The target is a response regulator from an unclassified Mucilaginibacter, possibly just one domain of it.

Target sequence: MALSLIVIDESQLDCFIAQKIIQFAYADSTVKLHNNALTAFEAIRDGNTGLALPAVIFLDLQMPIMNGFEFLEAYERLPDEITDQYRIFILSSTLNKNDISRGRTYRTVLGVVEKPLTKEKLEDVFHKYSIG

Starting binder: LKMSKSEKERIKEAIKLINAMFKDAKNSEDASEEIKELEKLLKLLGKALSKYFKSEDDFDDYFENIFKNFEDGHDFEIDFDLI

Folding the sequences together gives this model.
Amino acid sequence: MALSLIVIDESQLDCFIAQKIIQFAYADSTVKLHNNALTAFEAIRDGNTGLALPAVIFLDLQMPIMNGFEFLEAYERLPDEITDQYRIFILSSTLNKNDISRGRTYRTVLGVVEKPLTKEKLEDVFHKYSIG
Amino acid sequence: LKMSKSEKERIKEAIKLINAMFKDAKNSEDASEEIKELEKLLKLLGKALSKYFKSEDDFDDYFENIFKNFEDGHDFEIDFDLI
Repeated sequence: MALSLIVIDESQLDCFIAQKIIQFAYADSTVKLHNNALTAFEAIRDGNTGLALPAVIFLDLQMPIMNGFEFLEAYERLPDEITDQYRIFILSSTLNKNDISRGRTYRTVLGVVEKPLTKEKLEDVFHKYSIG
Repeated sequence: LKMSKSEKERIKEAIKLINAMFKDAKNSEDASEEIKELEKLLKLLGKALSKYFKSEDDFDDYFENIFKNFEDGHDFEIDFDLI
């Protein structure tokens, strides 16, 4: 079964790294990249991600215009029929105690991972949550 | 401008990916797609690194031999102490 993944990160380099790590670890995966949290939110809301569901989301917190917490606020207002289709991991270059604690308050967030995404980190997180 | 420890780690991961992708391309009969993706990663890496140089000329001077060696089949390597 092919994994469906979304990476939401304003950094094109970080998106590309994540995509390649995911594809290296899971060759049959389909990865969609969004450099803008709003476009990702709209695709999810409207059912236009181009992905087979369920899907995994790697979400950066520090983004211009709509940051990762603002994304989560909007996302959690969506119907359960939508939010049940996604499993969200926060992927951030800086994980201070306040950001970790705040991220954990969102019922839809499964975990928090520090950048860079590596094959080891990806496999550890997916094994913990029985993904892939 | 100094490169943070976190940014160094992200750039090191990009370098590992560049070298892994290059190795795969060398072992492939038709590597045209792998080469396109490798060029994209190199471009993105260069963009991320350019801000740590005083000018484009300094950036070009530092990377000229690295890119030539990489095109000749050597591993892509960066000495962060020289940036």

All structures and outcomes here come from a model's prediction of the interface, and none was measured in a laboratory.

The first variant changed the binder's alanine 48 to leucine, and its predicted affinity was lower. Ala48, in the second helix, had only grazed target Leu13, and with leucine there the model could not place the binder reliably. The larger side chain may have lacked room. The starting design remained the reference.

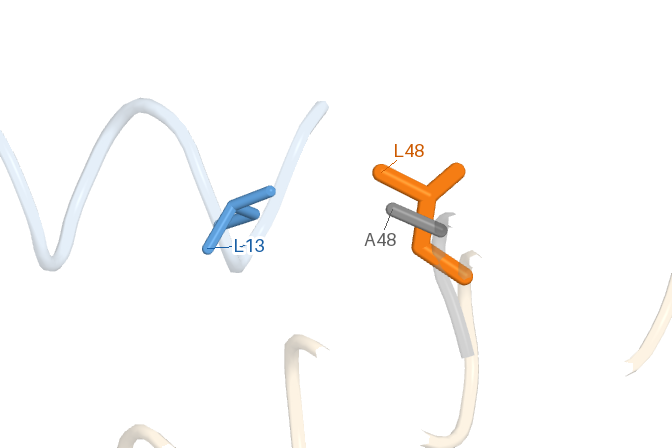
Alanine 48 to leucine near target Leu13, with the old side chain gray, the new one orange and target residues blue. Throughout, dashed lines are the polar contacts of just the one model drawn; the text follows the consensus of the predictions, so the two can differ.

Mutating glutamate 13 to leucine, leucine 17 to tyrosine and glutamate 37 to glutamine came out behind in the prediction. In the binder's first helix, Glu13 had rested against target Pro116, and Leu17 against target Ile17 and Lys20. From the second helix, Glu37 had formed a salt bridge with that lysine. The variant's placement was uncertain, and either added bulk or lost charge could have contributed.

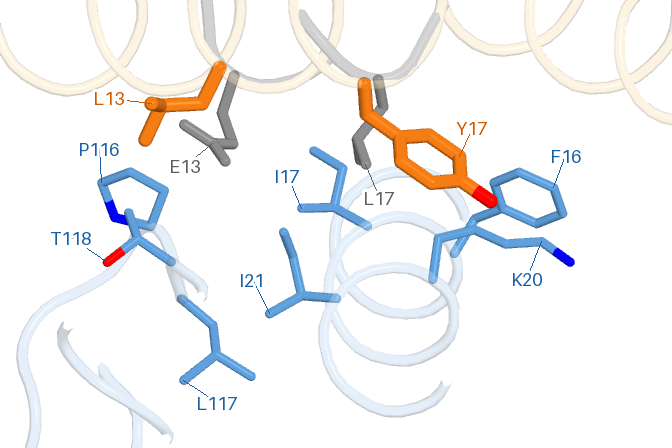
Glutamate 13 to leucine and leucine 17 to tyrosine, overlaid on the reference pose near target Ile17, Lys20 and Pro116.

With leucine 17 to isoleucine and aspartate 24 to glutamate, the binder was predicted to bind more tightly. Its new isoleucine kept the contacts with target Ile17 and Lys20 and also reached Ile21 and Phe24, while neither acid at binder position 24 engaged the target consistently. Branching closer to the backbone may have suited this largely nonpolar patch, though neither mutation was tested alone. This variant became the reference.

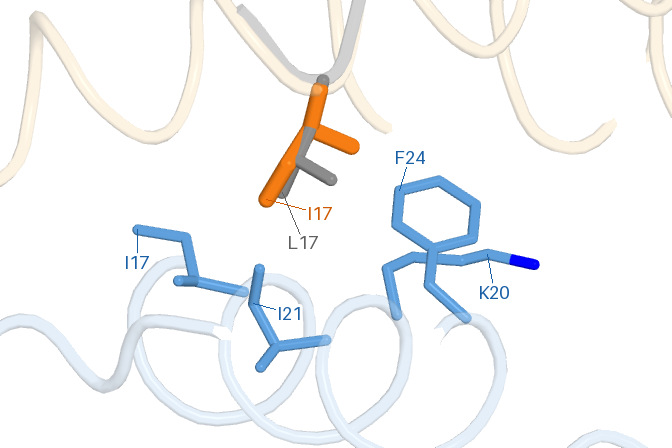
Leucine 17 to isoleucine beside target Ile17, Lys20, Ile21 and Phe24.

Combining glutamate 9 to glutamine, glutamate 37 to glutamine and leucine 44 to alanine was expected to hurt badly. Binder Glu9 had leaned on target Pro116, Glu37 had paired with Lys20, and Leu44 had covered Gln12, Leu13 and Phe16. No dependable binding arrangement emerged. Losing both a salt bridge and a broad hydrophobic contact was a plausible cause.

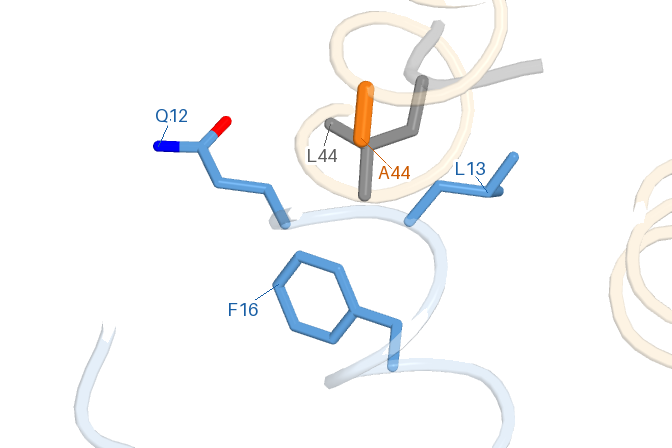
Leucine 44 to alanine beside target Gln12, Leu13 and Phe16.

Alanine 20 to arginine gave a higher predicted affinity. Both side chains, in the first helix, touched target Phe24, but arginine offers an aromatic ring more surface and possibly a cation–π interaction. Farther along the helix, binder Arg10 gained a hydrogen bond to target Ser11 and left Pro116, so a small repositioning may also have helped. The arginine was carried forward.

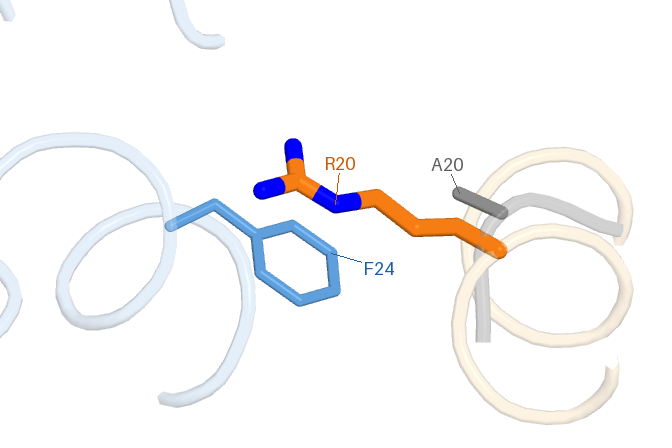
Alanine 20 to arginine beside target Phe24.

A variant with glutamate 9 to tyrosine, isoleucine 17 to threonine and methionine 21 to arginine fell far behind in the prediction. These binder positions had touched, respectively, target Pro116, the patch around Ile21, and Lys20, and the model now found no convincing fit. Threonine shares isoleucine's branching but is smaller and polar, and arginine may have repelled the target lysine. Their separate effects were unresolved.

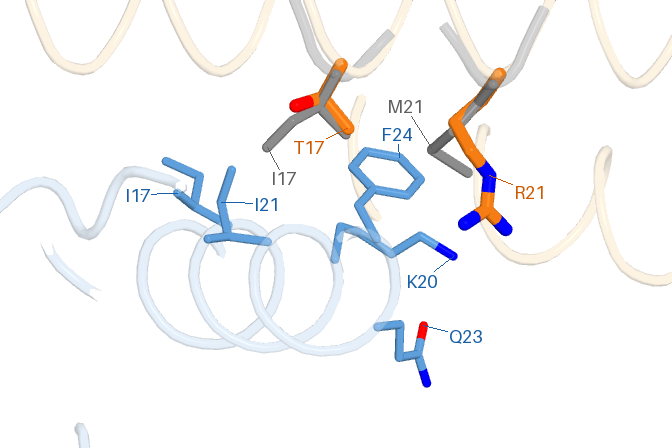
Isoleucine 17 to threonine and methionine 21 to arginine, overlaid on the reference pose near target Ile17, Lys20, Ile21 and Phe24.

Methionine 21 to leucine, serine 50 to leucine and aspartate 61 to lysine together came out ahead in the prediction. Binder Met21 had lain against target Lys20, whereas leucine met Phe24, a natural hydrophobic partner. Binder Glu13 also gained contact with target Ile17, and Glu37 nestled against Lys20. Positions 50 and 61, in the second and third helices, stayed clear of the target, although indirect effects were possible. All three mutations entered the reference.

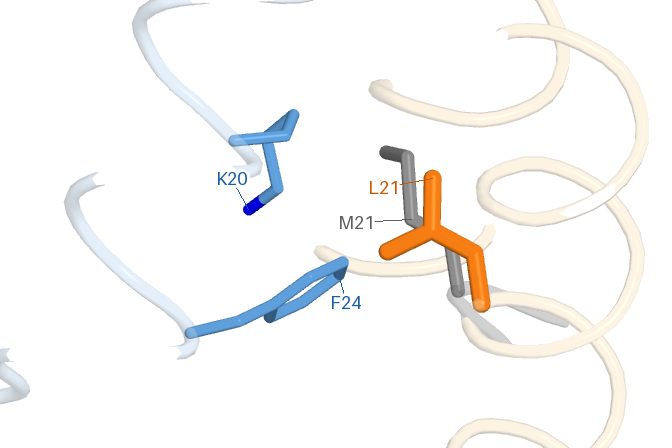
Methionine 21 to leucine near target Lys20 and Phe24.

Lysine 40 to glutamate left predicted affinity about the same, and the reference stood. Either side chain lay against target Phe16 from the second helix, suggesting that the carbon chain mattered more than its terminal charge. Binder Leu21 lost contact with target Phe24 at no evident cost.

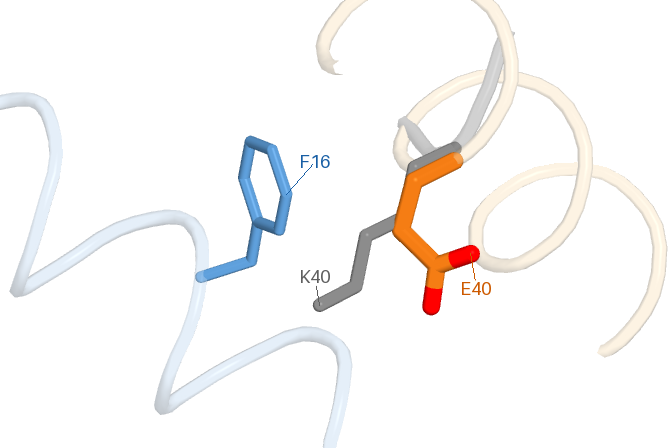
Lysine 40 to glutamate beside target Phe16.

The variant carrying lysine 47 to glycine, alanine 48 to leucine and serine 55 to threonine was predicted to bind more weakly. Binder position 47 and loop position 55 had no lasting contacts before or after. Leu48 merely brushed target Leu13, as alanine had, and binder Leu21 slipped off target Phe24. The extra bulk bought no packing, and glycine may have destabilized the second helix.

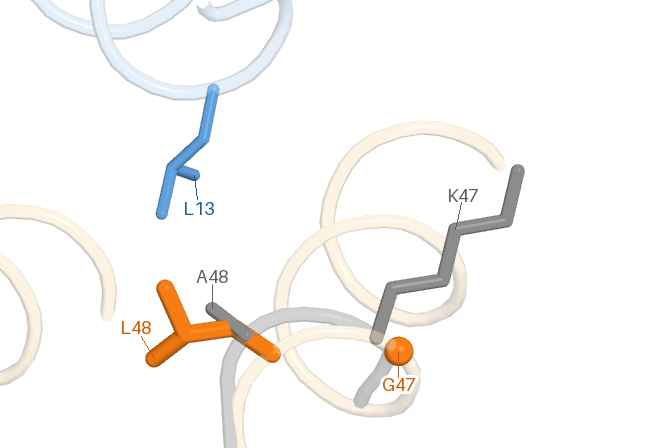
Alanine 48 to leucine and lysine 47 to glycine near target Leu13.

Pairing serine 6 to leucine with alanine 48 to leucine lowered predicted affinity sharply. Binder Ser6 had hydrogen-bonded to the backbone of target Ser93 in the starting design, but no longer held a contact in the reference. Its replacement only skimmed Ser93 and Lys115, Leu48 remained marginal against Leu13, and binder Ala14 lost target Ile17. The two larger residues may have nudged the helices out of place.

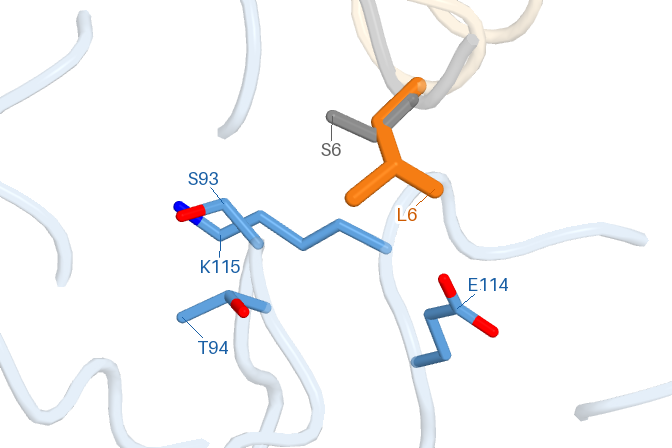
Serine 6 to leucine near target Ser93, Thr94, Glu114 and Lys115.

Changing alanine 14 to valine, glutamate 24 to aspartate and alanine 48 to valine was expected to hurt. Binder Val14 added target Leu13 to its existing contact with Ile17, and Val48 also settled against Leu13. Asp24 grazed target Phe24, as Glu24 had in this reference, while binder Glu13 lost target Ile17. The new contacts did not make a better design, perhaps because valine favors helices less than alanine does.

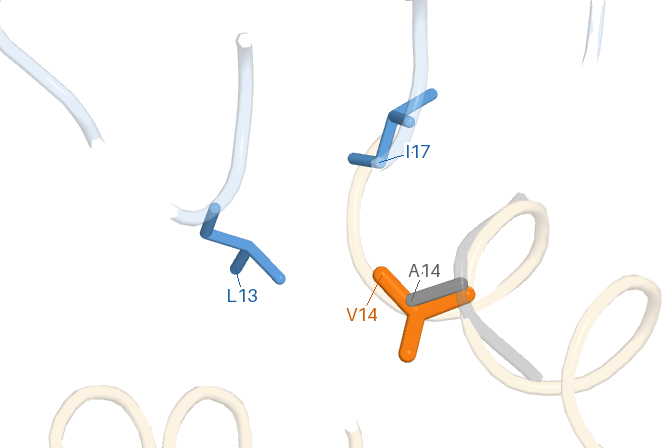
Alanine 14 to valine beside target Leu13 and Ile17.

Isoleucine 17 to methionine, on its own, was predicted to bind much more weakly. The binder's isoleucine had spanned target Ile17, Lys20, Ile21 and Phe24, and with methionine the binding arrangement became doubtful. Since both are hydrophobic, this site probably depended on shape, preferring a compact, branched side chain to a long, flexible one.

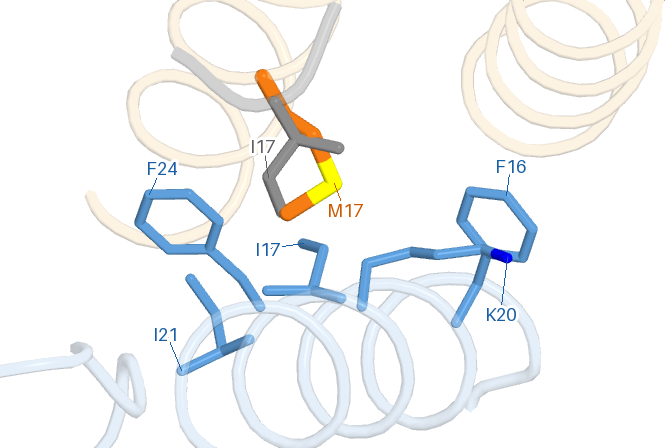
Isoleucine 17 to methionine among target Phe16, Ile17, Lys20, Ile21 and Phe24.

Arginine 10 to glutamate, alanine 14 to leucine and leucine 45 to phenylalanine jointly gave a far lower predicted affinity. Binder Arg10 had hydrogen-bonded to target Ser11, lain along Leu13 and formed a salt bridge with Asp14. Binder Ala14 had touched target Ile17, and Leu45 had skimmed Leu13. The model could not settle on a placement. An acid facing target Asp14 would likely be repelled, and the two larger residues may have added crowding.

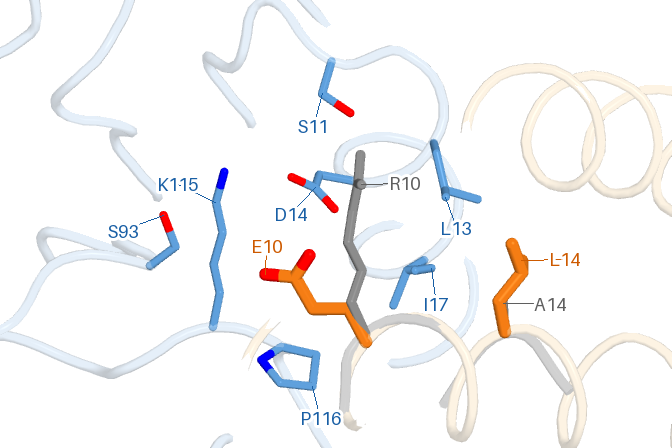
Arginine 10 to glutamate and alanine 14 to leucine, overlaid on the reference pose near target Ser11, Leu13, Asp14 and Ile17.

Glutamate 13 to valine with lysine 40 to glutamate came out roughly level in the prediction. Binder Glu13 had touched target Ile17, Ile21, Pro116 and Thr118, of which valine retained Ile21 and Pro116. Glu40 still met target Phe16. Valine's nonpolar character may have offset its shorter reach, but the reference was kept.

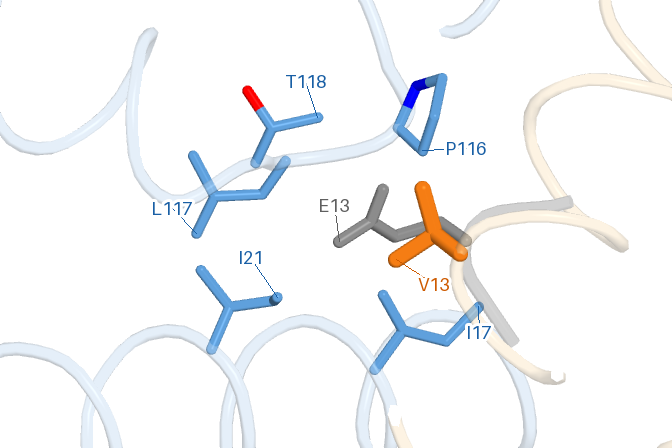
Glutamate 13 to valine near target Ile17, Ile21, Pro116 and Thr118.

Mutating lysine 36 to serine and lysine 40 to glutamate made little predicted difference. Binder position 36 stayed off the target, and position 40 kept its contact with target Phe16. Neither positive charge on the second helix seemed necessary.

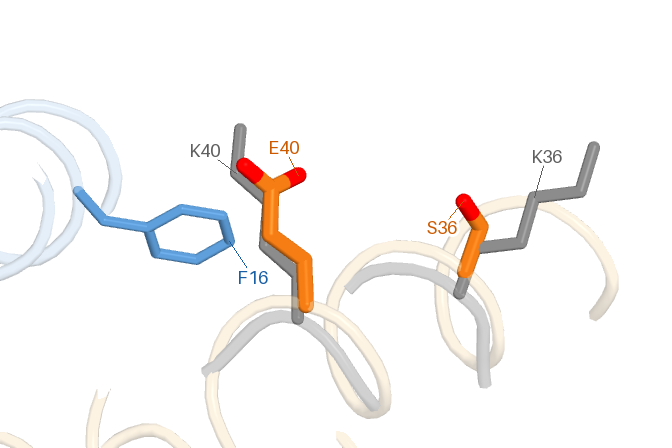
Lysine 40 to glutamate and lysine 36 to serine near target Phe16.

Glutamate 24 to alanine came out behind in the prediction. The binder's glancing contact with target Phe24 disappeared, as did the hydrogen bond from binder Arg10 to target Ser11. So faint a direct contact hardly explained the result. Glu24 may have steadied the helix by pairing with binder Arg20, one turn away.

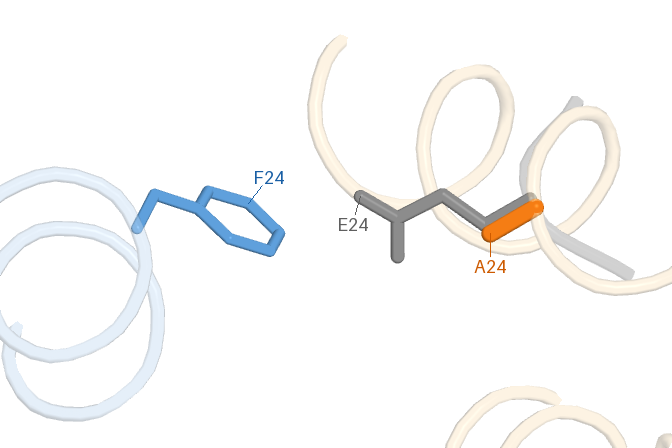
Glutamate 24 to alanine near target Phe24.

Made alone, glutamate 13 to valine left predicted affinity essentially unchanged. The binder's valine again held target Ile21 and Pro116 while giving up Ile17 and Thr118, suggesting that this position did not require a charge.

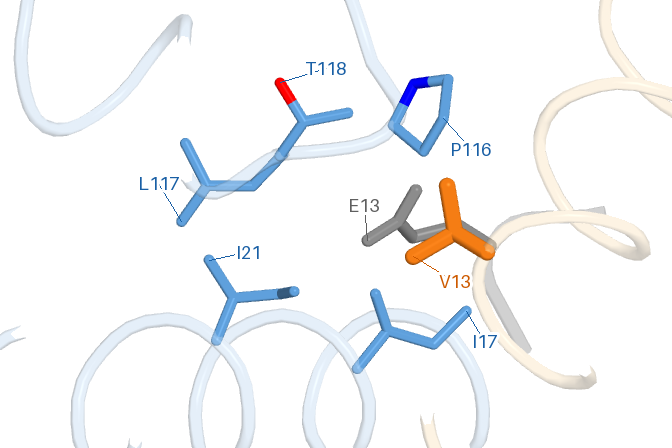
Glutamate 13 to valine near target Ile21, Pro116 and Thr118.

Isoleucine 15 to valine was expected neither to help nor to hurt. Neither side chain reached the target from this spot on the first helix. Binder Leu21 lost target Phe24, again suggesting that this contact was dispensable.

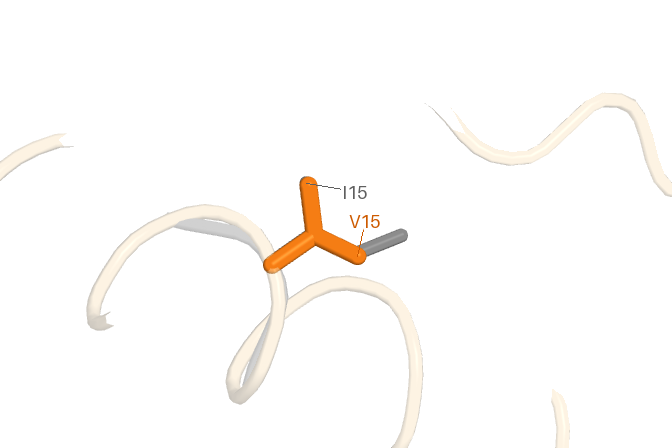
Isoleucine 15 to valine, with no target residue close enough to be drawn.

The best design was therefore the standing reference, which combined leucine 17 to isoleucine, alanine 20 to arginine, methionine 21 to leucine, aspartate 24 to glutamate, serine 50 to leucine and aspartate 61 to lysine. It was predicted to bind far more tightly than the start, with a confidently modelled interface.

Final binder: LKMSKSEKERIKEAIKIINRLFKEAKNSEDASEEIKELEKLLKLLGKALLKYFKSEDDFDKYFENIFKNFEDGHDFEIDFDLI

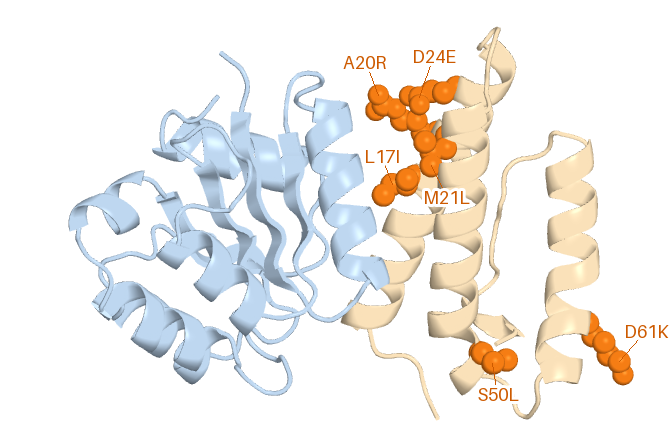
The whole final complex, with the target pale blue, the binder pale orange and side chains that differ from the start as orange spheres.

The predictions favored a binder whose first two helices covered the target's helical surface from Gln12 to Phe24 and reached the loop at Pro116. On the first helix, they favored a branched, hydrophobic isoleucine at position 17 against target Ile17, Lys20, Ile21 and Phe24, with arginine at 20 and leucine at 21 beside Phe24, and glutamate at 24. On the second, binder Leu41 and Leu44 supplied nonpolar cover for target Phe16. The preferred designs also kept binder Arg10 opposite target Asp14, Glu37 opposite Lys20 and Glu9 against Pro116, although none of these binder residues was mutated alone. Binder position 13 accepted glutamate or valine, and position 40 either charge. The predictions argued against methionine at 17, alanine at 24 and leucine at 48 and, less firmly, against enlarging Ala14, shrinking Leu44, putting a polar residue at 17 or breaking the salt bridges.